How can a small protein grip a surface that mixes oily side chains, charged groups and polar backbone? Burying the oily parts is favorable, but any polar group that loses its water needs a new partner. That is the problem posed by this site on a DUF6146 family protein from Flavobacteriaceae, here approached with an 84-residue minibinder. Nothing below was measured in a laboratory: structures and binding effects alike are computed predictions.

The target sequence is: MKKWHWYLYMIFFGMMGCVAQTKTGADKSATKIENGKVTLSNPDLEYEVIIMDNGFERWFNTNRMPKGHYSIDYLENKNRRWVQQWNAKALQPNSGIDYTIDYNNQTHYGYEVNYMLYHYLLYYQRMNNLKLD

The starting binder is: MLLLFRRPKKGKARIYIRSDETKKSFAFHIRKDGDKLSARVSVKDKEKGRYIDIEELKSLEEIKEFLEEHGVDEVFEIIKEALQ

Predicted structure:
Amino acid sequence: MKKWHWYLYMIFFGMMGCVAQTKTGADKSATKIENGKVTLSNPDLEYEVIIMDNGFERWFNTNRMPKGHYSIDYLENKNRRWVQQWNAKALQPNSGIDYTIDYNNQTHYGYEVNYMLYHYLLYYQRMNNLKLD
Amino acid sequence: MLLLFRRPKKGKARIYIRSDETKKSFAFHIRKDGDKLSARVSVKDKEKGRYIDIEELKSLEEIKEFLEEHGVDEVFEIIKEALQ
């Protein structure tokens, strides 16, 4: 009797836990690529980043991983680490990185933003023989 | 040319531009309040690892002239759109 009720609680509790993930709704992030200009946006956060790097669009079109290959959690974790190192290097003499990137570790910018930022940071490391790990 | 643009809030923009021609890197911190515009311009001192303020620009025309002088005038329309 008591063991049987305990099983029902475990099943119900486990299902509720699976539903309570970090992503809470429709992902409004977007990217746009046109004429060497790459725009990353999330309008719900008033977030907009524009990248013009003539080599990136061509590299991205050839080297990108398909969307969905990496999870949002993987991309966010990688971007948090890479941006932290990027911003630290931007403050160092002759590091090859001249500017910081706005990326708040507590903010969820959405899949499209993280996917494109990941590829830009990967591109930059490869083209400049840099490591952000 | 490398451009990184960020709009932290309406009427403000932070812009980083690297000129392929001169290899200089500039930072613009732009504020627009109605018809009043101010752009603080800095250049990266790569040996010190920091930006050094060099100019304050007060109009879109002054910004355009600065960009033309440094071979990066192609970004002017992006700056103009960002401030609308």

The site includes a target strand running from Glu46 to Met52, nearby Lys37, and a stretch from Ala90 to Asp102 that is mostly loop. Each design makes replacements in the running best, initially the starting binder, and is compared with it.

What happens with F5Y and R7A, where the binder's first strand grazes target Glu48 and Val49 through Phe5, and Glu46 through Arg7? Predicted binding is about the same, and neither replacement is kept. The binder shifts, and Tyr5 lies against target Val49 and Asp102, hydrogen bonding to the latter's backbone, while Ala7 still only brushes Glu46. An added hydrogen bond need not bring a net gain, perhaps because it displaces bonds to water.

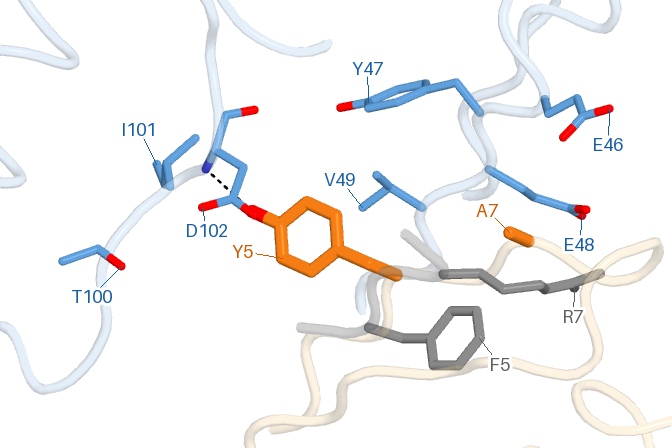
F5Y and R7A are shown near target Glu46, Val49 and Asp102, with old side chains gray, new ones orange and target residues blue. Dashes in these pictures mark polar contacts in a single prediction; the text follows the consensus of the predictions, so the two can differ.

How do L2F and F5W fare, given that Leu2 lightly touches target Ile51 and Met52, and Phe5 skims Glu48 and Val49? Predicted affinity hardly moves, so the starting binder stays. Phe2 rests on target Met52, but Trp5 makes only the faint contacts of its predecessor. The larger rings seem to be accommodated without burying much more useful surface.

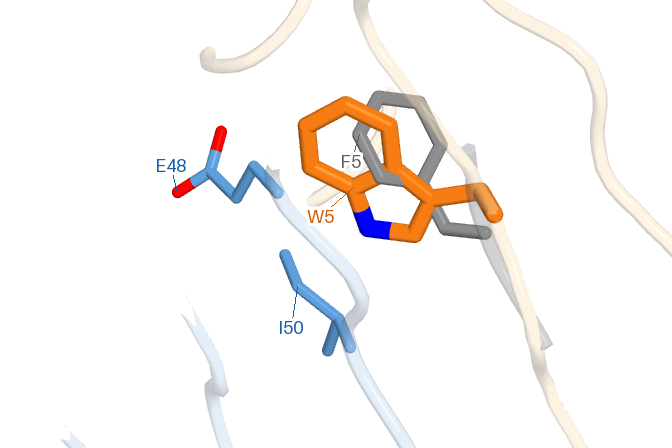
F5W is shown beside target Glu48 and Ile50.

What about L2V and L3E, at neighboring strand positions that lightly touch target Ile51 and Met52, and Ile50 and Ile51, respectively? Predicted binding is far weaker. No reliable binding arrangement emerges, so new contacts cannot be assigned. A carboxylate beside two isoleucines is a plausible liability, though the shorter side chain at position 2 may also contribute.

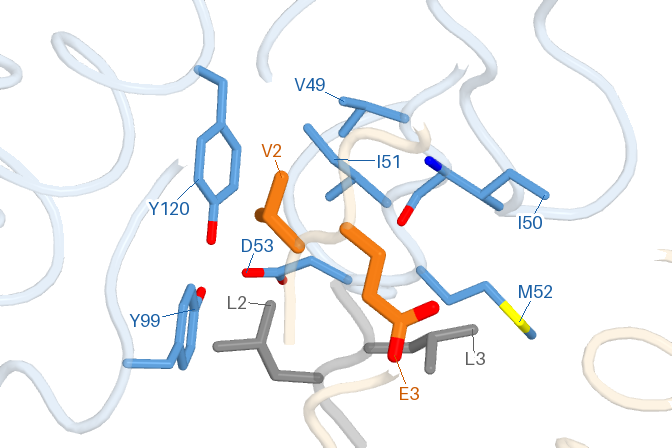
L2V and L3E are laid onto the earlier design's pose, near target Ile50, Ile51 and Met52.

In the binder's fifth strand, Gly49 skirts target Ala90 to Pro93, while Tyr51 leans on Asp98 and hydrogen bonds to its backbone. What do G49W and Y51H do? They are predicted to destabilize the complex. The binder moves, and neither new residue keeps a consistent target contact. Binder Lys44 and Lys46 also lose their hydrogen bonds to the target's backbone. Tryptophan may crowd the loop, or histidine may fall short of the bond that tyrosine makes.

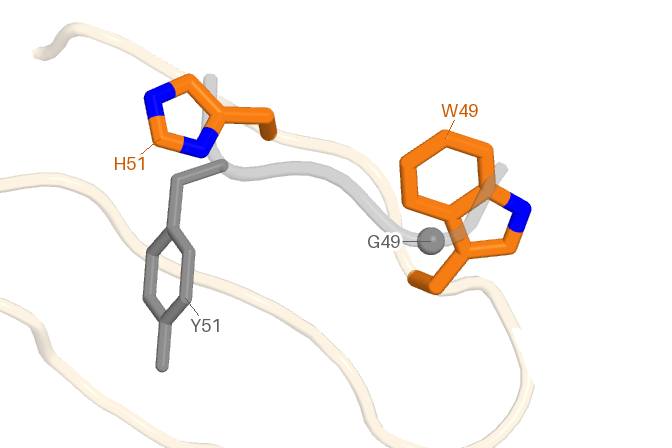
G49W and Y51H are shown with the old binder laid onto the new pose, and no target residue is close enough to be drawn.

Binder Tyr16, in the second strand, rests against target Tyr99. Lys44, in the fourth, lies along Asp98 and hydrogen bonds to the backbone of Ala90 and Asp98. What follows from Y16L and K44Y? Predicted affinity falls sharply. Leu16 and Tyr44 still touch Tyr99 and Asp98, respectively, but the hydrogen bonds are gone. The binder is displaced, and its Lys46 lets go of target Asn94 and Asp98. Lysine's flexible, charged tip probably suits this acidic loop better than a ring does.

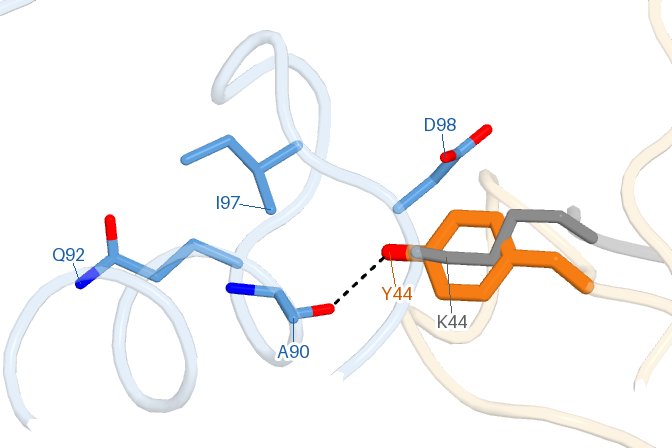
K44Y is shown among target Ala90, Gln92, Ile97 and Asp98.

What is the effect of R6A and V75Y, when Arg6 in the first strand brushes target Glu46 to Glu48, and Val75 in the second helix just reaches Met52? Predicted binding is stronger, and this design becomes the running best. Ala6 forms a backbone hydrogen bond with target Glu48, Tyr75 settles against Met52, and binder Arg14 and Tyr16 gain hydrogen bonds to Thr100. Alanine may let the two strands draw together, while tyrosine may supply the reach that valine lacks. Their separate contributions are unknown.

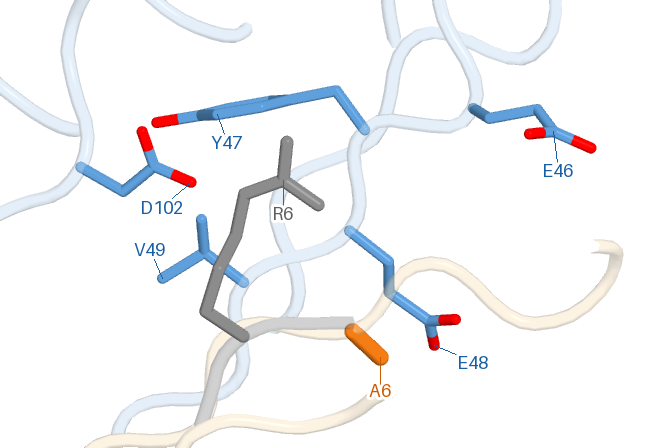
R6A is shown alongside target Glu46, Tyr47 and Glu48.

In this running best, Leu3 contacts target Ile51, while Leu4 lies against Ile50 and pairs with its backbone. How does the complex respond to L3N and L4K? Predicted affinity drops steeply, and the binder finds no dependable placement. Both replacements bring polar groups to oily partners, which would likely cost hydration and offer little in return.

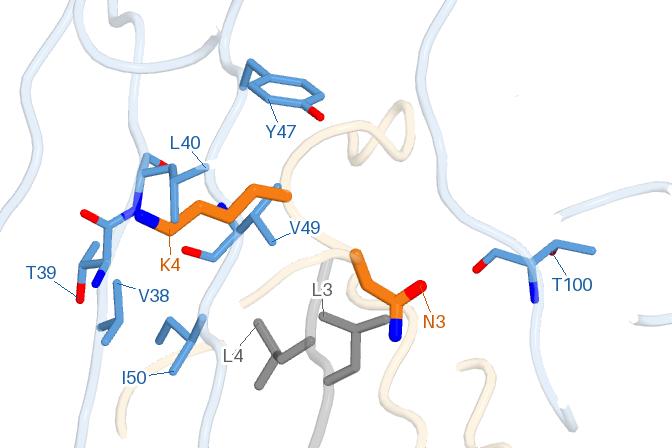
L3N and L4K are laid onto the earlier design's pose, near target Tyr47, Val49 and Ile50.

Leu2 now touches target Ile50 and pairs with the backbone of Met52, while the binder's loop residue Glu47 grazes Pro93 and Asn94. What comes of L2I and E47D? The pair is predicted to destabilize the complex greatly. Ile2 keeps the backbone bond but rests on Met52 instead of Ile50, and Asp47 gains a hydrogen bond to Asn94. Branching nearer the backbone may spoil the fit against Ile50, although these modest changes do not fully explain so large a loss.

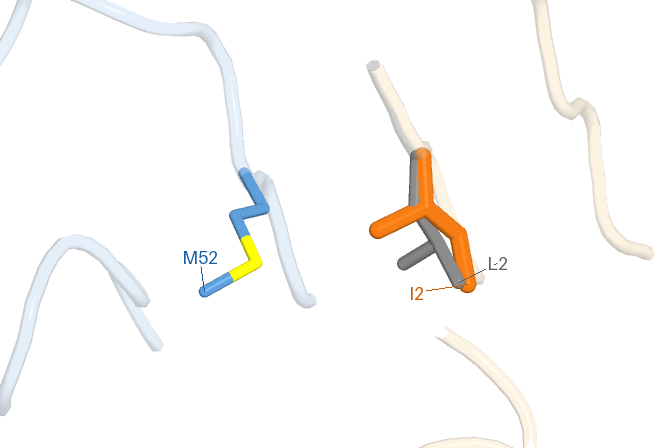
L2I is shown by target Met52, with the old binder laid onto the new pose.

What results from L4N and K9G, which replace the leucine paired with target Ile50 and a loop lysine lying against Glu46? Predicted binding is much weaker. Asn4 hydrogen bonds to the Ile50 backbone and touches Tyr99, while Gly9 scarcely reaches Glu46. The binder slides, so that its Phe5 takes over the pairing with Ile50 and its Met1 and Leu2 lose contacts. Leucine at position 4 may help hold the strands in register.

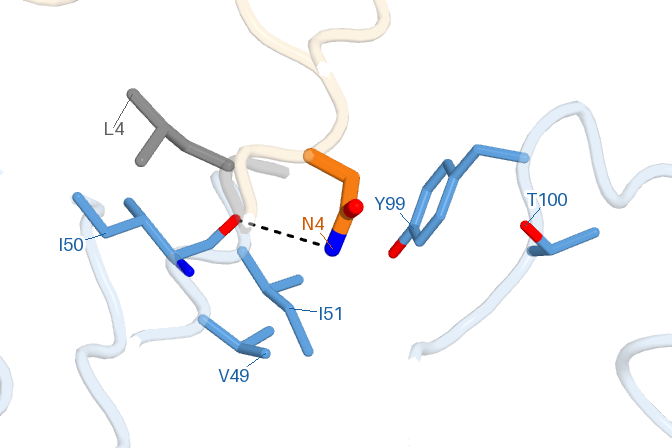
L4N is shown near target Val49, Ile50 and Tyr99.

Binder Phe5 sits against target Val49, Ile101 and Asp102, and Tyr51 bonds to the Asp98 backbone. Where do F5K and Y51D lead? Predicted affinity falls a long way. Lys5 retains only Val49, Asp51 has no lasting target contact, and the repositioned binder loses hydrogen bonds to Thr100 and Asn94. Lysine probably covers the oily patch less well than a ring, and aspartate is both short and liable to be repelled by Asp98.

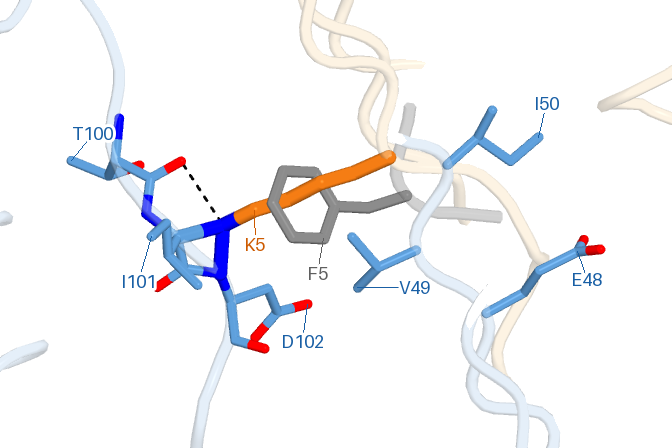
F5K is shown among target Val49, Ile101 and Asp102.

What do M1K and I78M change, when Met1 contacts target Asp53 and Tyr99, and Ile78 in the second helix meets Lys37, Ile50 and Met52? They are predicted to destabilize the complex severely. Lys1 merely skims Met52, and Met78 merely skims Lys37. Binder Leu2, Lys9 and Tyr16 lose interactions too. Lysine may favor water over the face of Tyr99, and flexible methionine may fit less snugly than a compact, branched side chain.

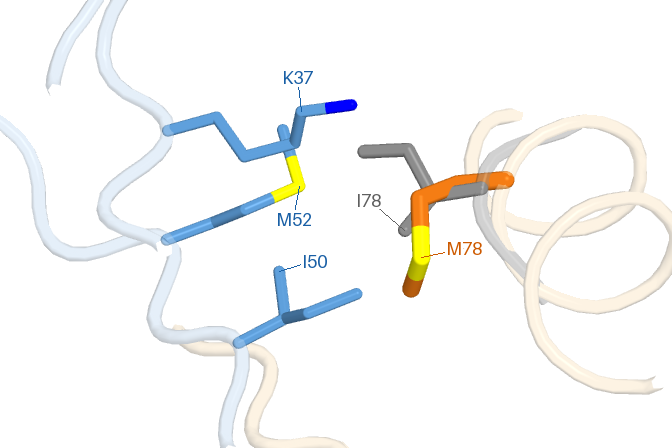
I78M is shown facing target Lys37, Ile50 and Met52.

Arg14, in the binder's second strand, hydrogen bonds to target Thr100, and Glu47 lies at the fringe of Pro93 and Asn94. How do R14Q and E47D compare? Predicted binding is weaker. Gln14 makes only glancing contact with Thr100, and Asp47 stays peripheral. Binder Lys44 trades its bond to the Asp98 backbone for one to Ile97, and Ile78 leaves target Lys37. Glutamine may lack arginine's reach, though E47D could share responsibility.

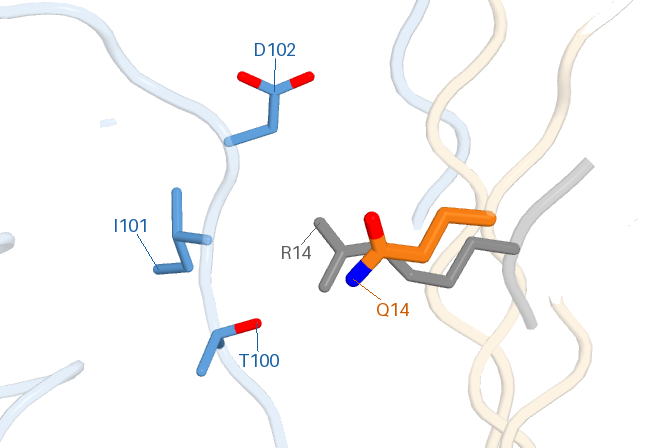
R14Q is shown near target Thr100, Ile101 and Asp102.

What happens when K44Y accompanies G49L, replacing the lysine bonded to target Ala90 and Asp98 and the glycine skirting Ala90 to Pro93? Predicted affinity is far lower. Both new residues only brush Asn94 as the binder moves. Its Arg14 gains a salt bridge to target Asp102, but its Leu2 loses both Ile50 and the pairing with Met52. Added bulk beside the loop may lever the binder away from the target strand.

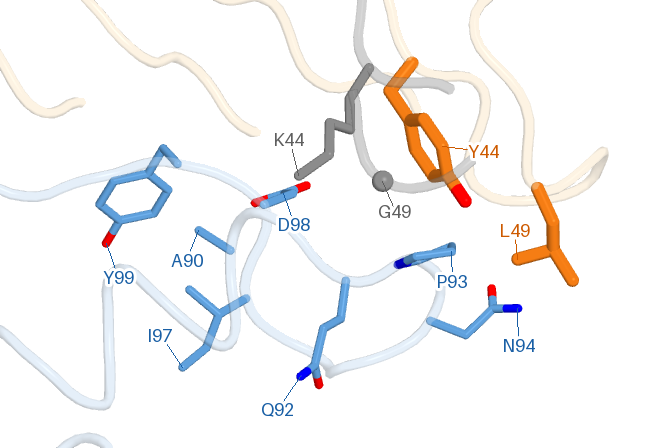
K44Y and G49L are shown by target Ala90, Asn94 and Asp98.

Leu2 and Leu4 both rest on target Ile50 and pair with the backbone of Met52 and Ile50, respectively. What is the result of L2F and L4R? Predicted binding weakens greatly. Phe2 moves to Tyr99. Arg4 keeps its backbone pairing, bonds to the Thr100 backbone, touches Ile101 and forms a salt bridge with Asp102, while binder Arg14 and Tyr16 lose their bonds to Thr100. The new polar contacts apparently cannot repay these losses and the uncovering of Ile50. L2F was tolerated earlier, which points toward L4R, although that was in a different background.

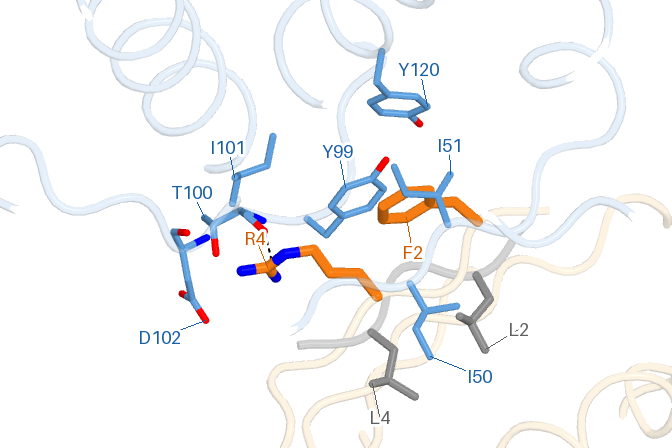
L2F and L4R are shown near target Ile50, Tyr99, Thr100 and Asp102.

How do L3V and I78T fare, where Leu3 contacts target Ile51, and Ile78 contacts Lys37, Ile50 and Met52? They are predicted to stabilize the complex, and both enter the running best. Val3 touches Tyr99 as well as Ile51, and Thr78 keeps all three partners. Binder Leu2 adds side-chain contact with Met52 and Arg14 bonds to the Thr100 backbone, although Tyr16 and Lys44 each lose a hydrogen bond. Valine favors strand geometry, and the two smaller side chains may allow a closer fit.

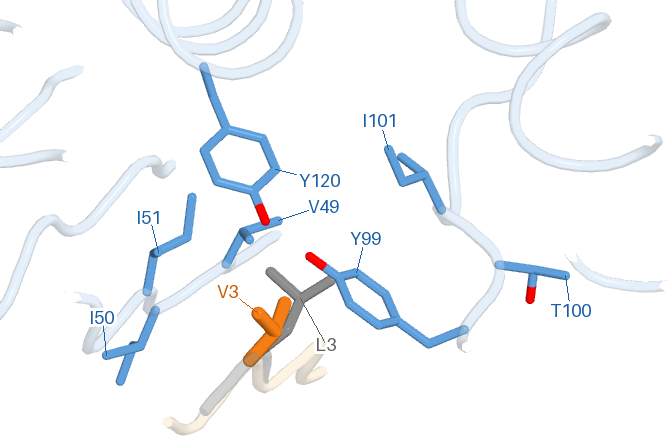
L3V is shown among target Val49, Ile51 and Tyr99.

With Leu2 against target Ile50 and Met52, and Thr78 against those two and Lys37, what do L2I and T78I bring? Predicted affinity falls steeply, so neither is kept. Ile78 has the same partners as threonine, while Ile2 holds on to Met52 and its backbone but again loses Ile50. That recurring loss casts suspicion on L2I, though the extra bulk at position 78 may also matter.

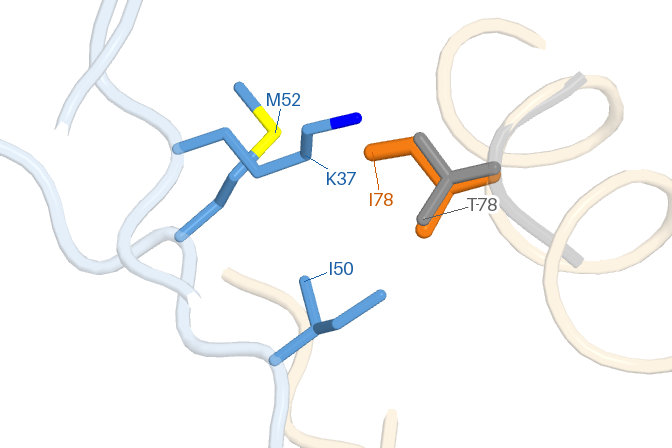
T78I is shown facing target Lys37, Ile50 and Met52.

The best design overall carries L3V, R6A, V75Y and I78T. Its predicted binding is far stronger than that of the starting binder, and its interface is modelled with confidence.

Its sequence is: MLVLFARPKKGKARIYIRSDETKKSFAFHIRKDGDKLSARVSVKDKEKGRYIDIEELKSLEEIKEFLEEHGVDEYFETIKEALQ

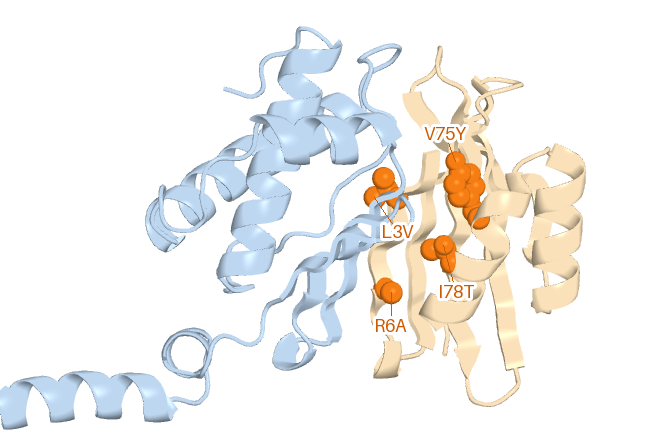
The whole final complex is shown with the target pale blue, the binder pale orange and the side chains that differ from the start as orange spheres.

The predictions favor a binder whose first strand pairs with the target's, joining binder positions 2, 4 and 6 to the backbone of Met52, Ile50 and Glu48. The side chains along it are best kept nonpolar: methionine at 1, leucine at 2 and 4 to cover target Ile50, valine at 3, an aromatic ring at 5 and a small alanine at 6. From the binder's helix, Tyr75 reaches target Met52, compact Thr78 meets Lys37, Ile50 and Met52, and Glu81 forms a salt bridge with Lys37.

On the loop side, the predictions favor long hydrogen-bond donors. Binder Arg14 engages target Thr100 and Asp102, Lys44 and Lys46 neutralize Asp98, and Tyr51 bonds to its backbone, with Tyr16 resting against Asp98 and Tyr99. They disfavor polar or charged side chains at binder positions 1 to 5, isoleucine or valine at 2, bulk at 49, tyrosine at 44, and shorter residues at 14 and 51. Because every replacement is made with a partner, these preferences are inferences from combinations.